# A helical minibinder against the N-terminal face of guanine deaminase

A phenylalanine in the first helix of guanine deaminase from Bacillaceae offers an aromatic surface to both interface helices of a 64-residue minibinder. All structures and outcomes described here are computational predictions, and none comes from a binding assay.

Target sequence: MHEFFLHHAIHLAVQNVKENGGPFGAVITKNNQIIAEGVNKVTSNLDPTAHAEVMAIRQACYSLQTFELKDCILYSSCEPCPMCLGAIYWARIPTVYFAADRKDAAAIHFDDEFIYREVQLDPANRTLPFIHLPLVNSLQPFINWSKKVDRTHY

Starting binder: DERRRRFRDILDVALQLIRFYKERGLDPEEVVYDFLEEVLNIEEILDEEDREEIEEKVKEALNQ

In silico complex, binder last:
């Protein structure tokens, strides 16, 4: 059954190319039922985060009226990039199937190897500066959150 | 048993695609037939009677 959901994710990717989007598709299931689809909408939405996986997660959460996908499976036409990996973890998705790998994507100029290397580096050694400016009030949002009785934990 | 499972899995996903697209006000016909064409072209276990039954059930579901 998993292979057929993955076939559908690949089909979505192929169709998205015809529609001038990136060659990526995703499907999310719950209890072996398709509940969401995603395709790359980066150029059409002017949104660099609109990868197939992120779009599918957003649609699934809206459809299920929740922010956690603990009982879901994600099928991606291609190995998720580091951004999408983070989104999948925050969504609490326990299992991901993928078809093409990151080397296949790199061969057509969707190369995330730089990001993988940079994440592993100490912040001081990265090419993107992360500058820490400690401020006296930096903890205030966390203090207010901790005191908020009706907060939604996540 | 493997043949019966493959039959059920392919049909189930095809019917899910029909339901998923219909529920969203979208035409499922092209998507479901593209799915079947891709999957059945590489399928080695199912015979012609299985393929005909899948196509018949999909056609019935599309017409509902």

That phenylalanine, target F4, is initially surrounded by binder D9, I10, V13, F35 and V39. Binder helix 1 runs from the target's N terminus to a strand spanning target Q33 to E37, while helix 2 lies beside target H7 and H11. Substitutions always refer to the binder. Each mutant is compared with the parent, the best design up to that point.

## The target strand and its neighboring helix

The L17Y mutant scores far below the parent. Binder L17 rests against target H8 and I34, and tyrosine keeps both contacts while adding a hydrogen bond to the backbone of target F4. However, binder D9 loses its hydrogen bond to target M1 and its packing against F4, suggesting that the larger ring shifts the helix.

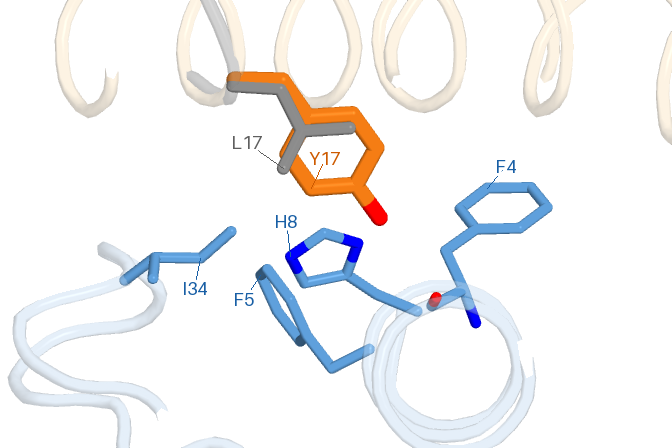
L17Y beside target F4, F5, H8 and I34, with the old side chain in gray, the new one in orange and target residues in blue. Here and below, any dashes link polar atoms that lie close in one sampled model; the description keeps to bonds found in a majority of the models.

Together, R6H, F20L and D34S are expected to reduce affinity. Binder F20 spans target I34 through E37, whereas leucine reaches only E37. The salt bridge from binder position 6 to target E3 also disappears, and binder S34 only grazes target H11. Reduced coverage of the strand is a plausible cause, although the substitutions are not separated.

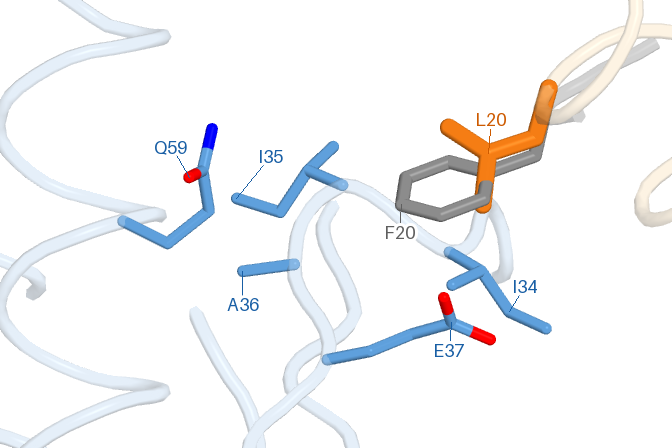
F20L beside target I34, I35, A36, E37 and Q59.

The mutant combining D9E, D34S and E38F ranks higher and becomes the parent. Binder E9 retains the aspartate's contacts with target M1 and F4, and S34 now hydrogen-bonds to target H11 and Q15. Where binder E38 made little contact, F38 lies against target I10, H11 and V14. Binder F35 trades target F4 for H8 and gains a backbone hydrogen bond to H11. Helix 2 appears better seated, with added nonpolar burial, but no single substitution can be credited.

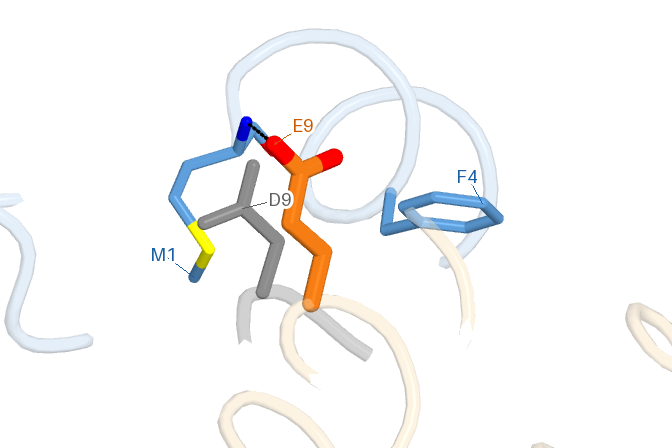
D9E beside target M1 and F4.

R19Q with F20W gives a much poorer predicted binder. Tryptophan covers the same strand residues as phenylalanine, but glutamine gives up the hydrogen bond from binder R19 to target Q33. Binder R24 also loses a hydrogen bond to the backbone of target I35, and S34 and F35 lose packing against target H11 and H8. Either glutamine's shorter reach or the indole's bulk could be responsible.

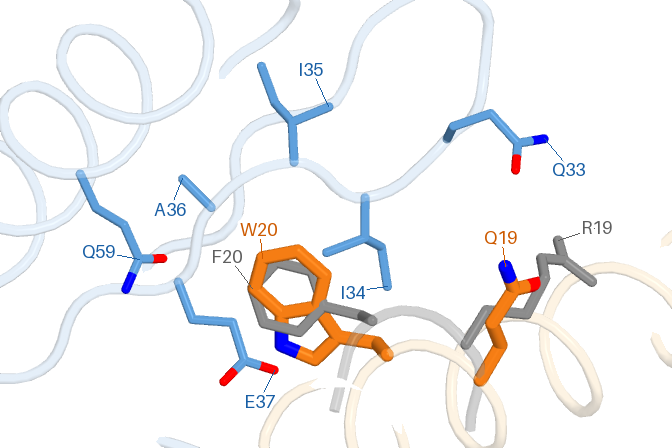
F20W and R19Q beside target Q33 through E37 and Q59.

## The flanking aromatic contacts

The calculation strongly disfavors I10L paired with F38Y. Binder I10 contacts target F4, but leucine merely brushes target E3. Binder Y38 sits against target H7, away from the patch of target I10, H11 and V14 that phenylalanine covers. The added hydroxyl may suit this largely nonpolar patch poorly, though the loss at F4 could matter as much.

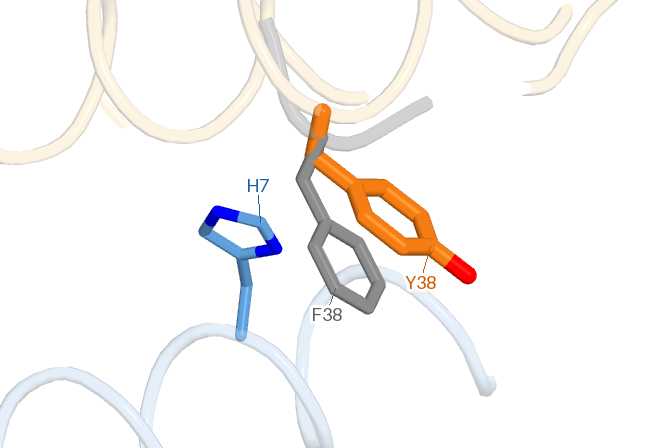
F38Y beside target H7, with the old binder superimposed on the new pose.

The I10M and S34L mutant ranks far lower than the parent. No reliable binding arrangement emerges, so its contacts are unknown. Leucine cannot supply the side-chain hydrogen bonds that binder S34 makes to target H11 and Q15, and flexible methionine may fit target F4 less well than branched isoleucine.

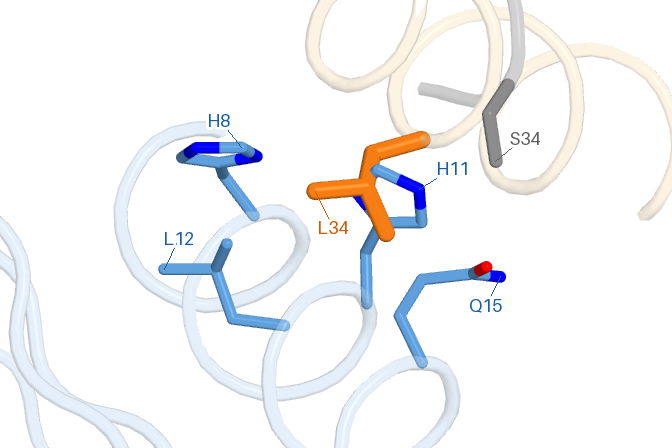
S34L, superimposed on the parent's pose, beside target H8, H11, L12 and Q15.

Introducing R19Y, F20Y and F38Y is expected to reduce affinity sharply. The mutant cannot be placed on the target with confidence. It replaces the arginine that bonds to target Q33 and adds hydroxyls to the rings lying on the target's strand and helix. F38Y has now appeared in two heavily disfavored mutants, but never alone.

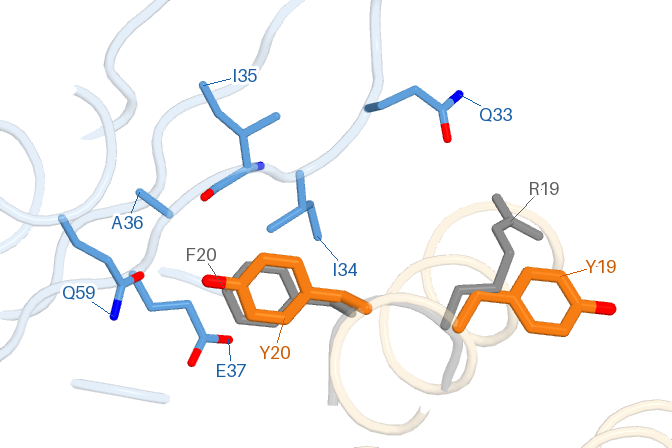
F20Y and R19Y, superimposed on the parent's pose, beside target Q33 through E37 and Q59.

## The target's N terminus and first helix

E9T alone scores below the parent. Threonine still touches target M1 and F4 but lacks glutamate's hydrogen bond to the M1 backbone. Nearby, binder D12 loses contact with target M1, and binder V13 with target F4. Aspartate and glutamate can both make that bond, which suggests that a carboxylate helps hold helix 1 at the target's N terminus.

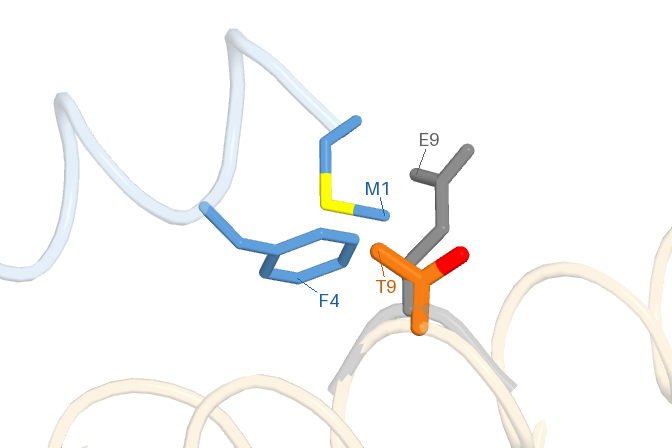
E9T beside target M1 and F4.

I18V ranks about level with the parent and is not carried forward. Neither side chain makes a lasting contact with the target, so removing a methylene group here probably leaves the interface undisturbed.

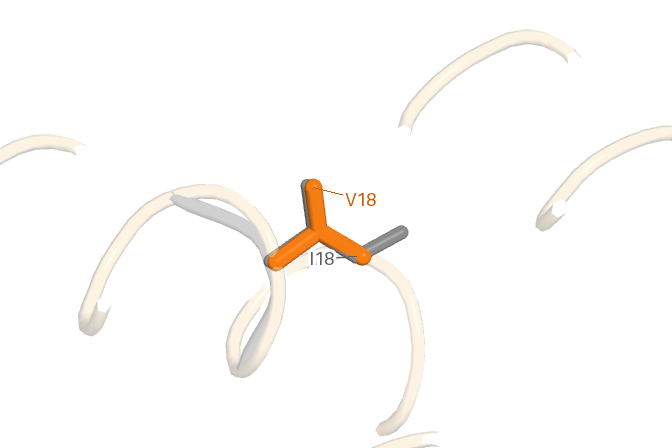
I18V, with no target residue near enough to be drawn.

F35H combined with I42A is a far poorer predicted binder. In the parent, binder F35 rests on target H8 and bonds through its backbone to H11, while binder I42 only skims target H7. The mutant has no dependable pose. A more polar ring and a truncated side chain could weaken either the interface or the binder's own packing.

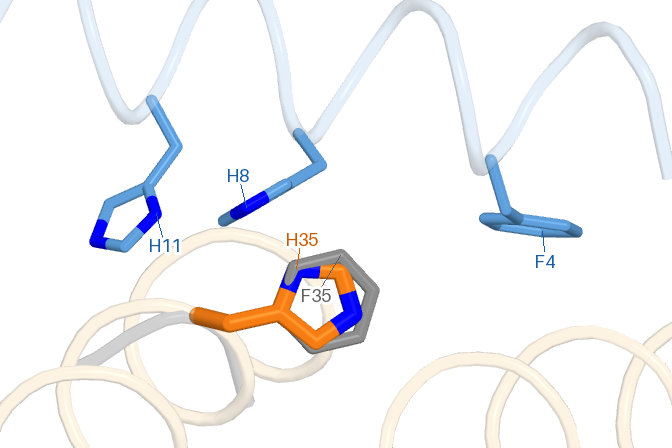
F35H, superimposed on the parent's pose, beside target F4, H8 and H11.

R6H with I45V is expected to enhance affinity, and both substitutions enter the parent. Binder H6 leans against target F4 instead of pairing with E3, and binder R5 takes over that salt bridge. Binder I42 gains packing against target H7, while loop position 45 stays clear of the target. Added contact without loss of the charge pair may explain the gain, though an indirect effect of V45 is possible. R6H also appeared in an earlier disfavored mutant, showing that a combined outcome need not apply to each substitution.

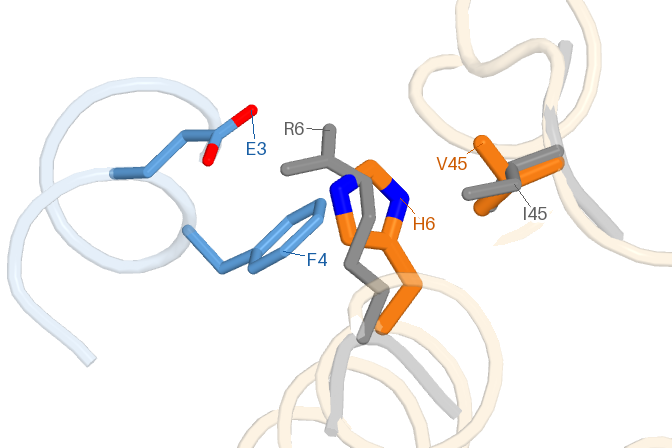
R6H and I45V, shown with target E3 and F4.

D12T with R24S leaves predicted affinity essentially unchanged, and the parent is kept. Threonine contacts target M1 as aspartate does. Serine loses the hydrogen bonds from binder R24 to target S63 and the I35 backbone, while binder R19 gains one to the backbone of target I34. The R24 bonds therefore seem dispensable, or are offset by the other changes.

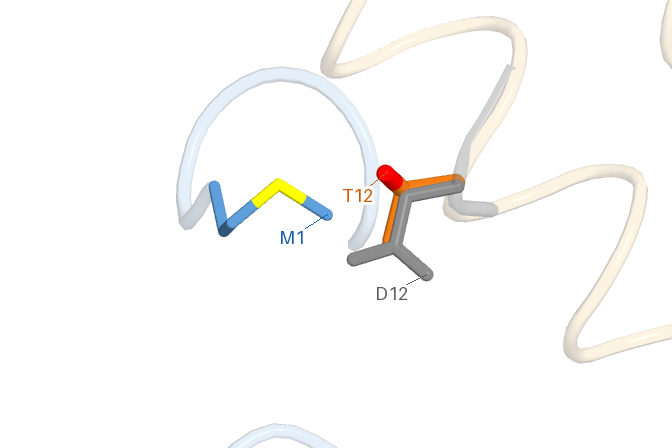
D12T beside target M1.

## The central packing surface

The mutant carrying L17Y, F38M and V39A scores far below the parent. It yields no trustworthy complex. In the parent, binder L17 covers target H8 and I34, binder F38 covers target I10 and H11, and binder V39 covers target F4 and H7. L17Y was strongly disfavored alone and may account for much of the loss, with the smaller helix 2 side chains possibly adding to it.

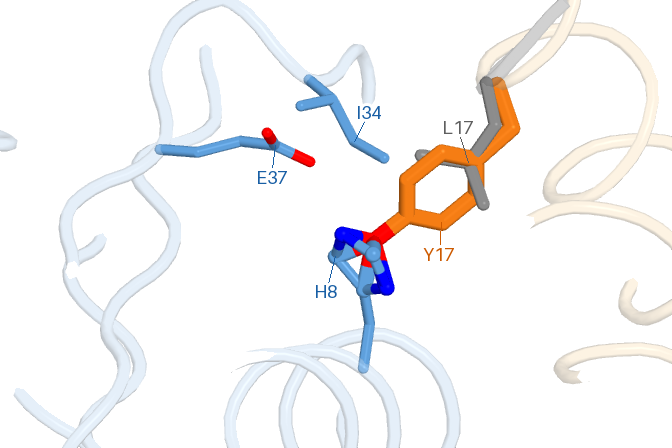
L17Y beside target H8, I34 and E37.

Q16P, F35M and I42P together are heavily disfavored by the calculation. Binder Q16 normally lies against target F5 and Q33 and hydrogen-bonds to the backbone of N32 and I34. The mutant's pose is unresolved, but proline cannot reproduce those bonds and, lacking a backbone NH, may distort both helices. Methionine also removes the ring next to target H8.

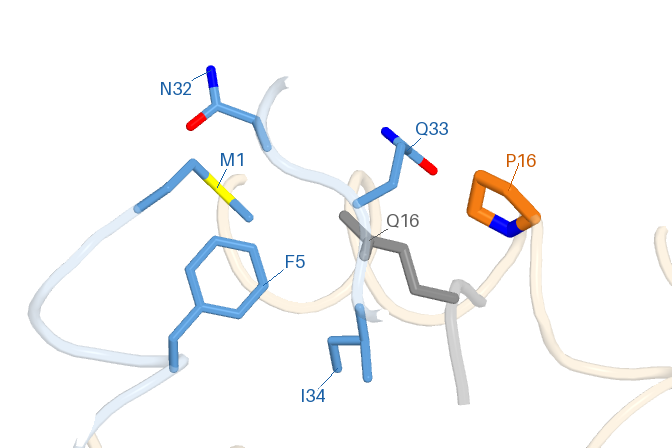
Q16P, superimposed on the parent's pose, beside target M1, F5, N32, Q33 and I34.

With R5Y, Q16Y and I42V, the design ranks much lower. Again its placement is too uncertain to assign contacts. Tyrosine cannot replace the salt bridge from binder R5 to target E3, nor readily mimic the Q16 amide, which offers both donor and acceptor to the target backbone. Valine also shortens the side chain facing target H7.

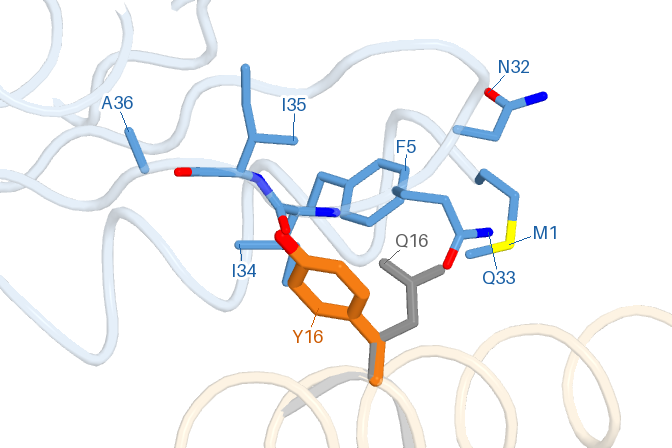
Q16Y, superimposed on the parent's pose, beside target M1, F5 and N32 through A36.

## The polar rim

E9D with S34D, which restores two starting residues, is expected to reduce affinity greatly. Binder D9 keeps the contacts with target M1 and F4. Binder D34 still touches target H11 but loses serine's hydrogen bonds to H11 and Q15, and the backbone bond from binder F35 to target H11 goes too. This points to position 34, although a cost from the shorter acid at position 9 is not excluded.

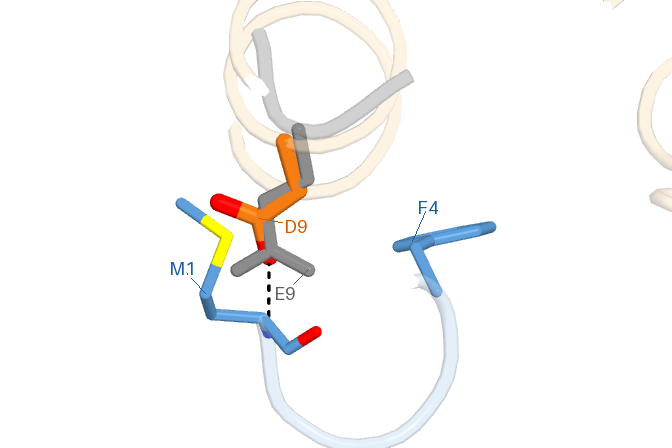
E9D beside target M1 and F4.

R24Q scores above the parent and is carried forward. Arginine's hydrogen bonds to target S63 and the I35 backbone give way to one between glutamine and target Q59. A neutral amide of intermediate length may pair well with that residue, whereas the shorter serine makes no lasting contact. The contacts alone do not explain why this exchange is favored.

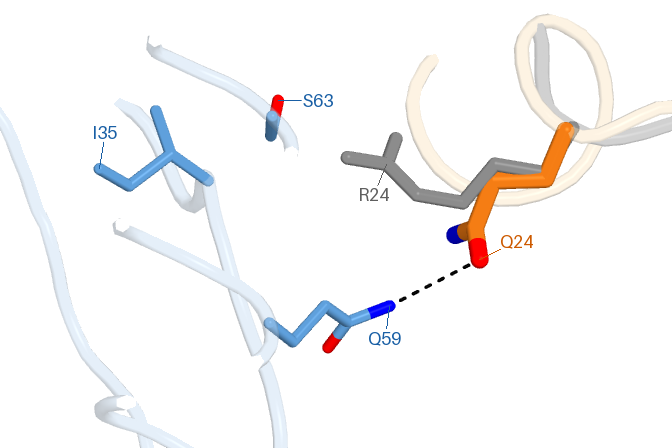
R24Q beside target I35, Q59 and S63.

## The whole interface

The R24Q mutant is the best design overall, with a confidently modelled interface, and is a far better predicted binder than the start. It carries R6H, D9E, R24Q, D34S, E38F and I45V.

Final binder: DERRRHFREILDVALQLIRFYKEQGLDPEEVVYSFLEFVLNIEEVLDEEDREEIEEKVKEALNQ

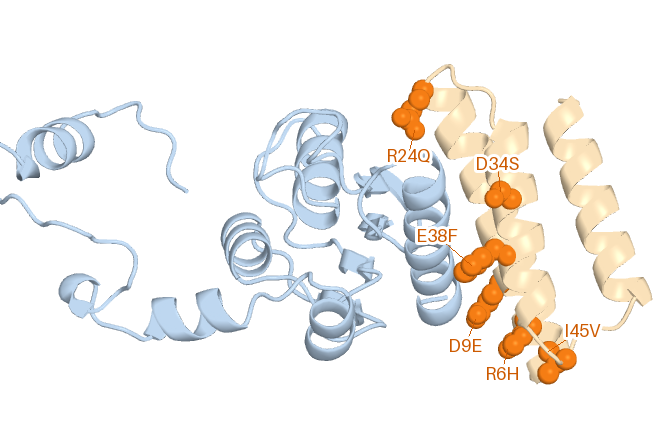
The final complex, with the target in pale blue, the binder in pale orange and side chains that differ from the start as orange spheres.

On binder helix 1, the predictions favor H6, I10 and V13 around target F4, a leucine at position 17 against target H8 and I34, and a phenylalanine at position 20 across the strand. On helix 2, they favor phenylalanines at positions 35 and 38, over target H8 and target I10 and H11 respectively, with aliphatic V39 and I42 beside target H7.

The favored polar contacts are an arginine at binder position 5 for target E3, a carboxylate at 9 for the M1 backbone, a glutamine at 16 for the N32 and I34 backbone, an arginine at 19 for Q33, a glutamine at 24 for Q59, and a small hydroxyl side chain at 34 for H11 and Q15. Binder positions 12, 18 and 45 appear to tolerate the modest changes tried.

Single substitutions argue against tyrosine at binder position 17 and threonine at 9. Less directly, combined mutants argue against prolines in the helices, replacing I10, Q16 or the interface phenylalanines of the binder, and placing aspartate or leucine at position 34.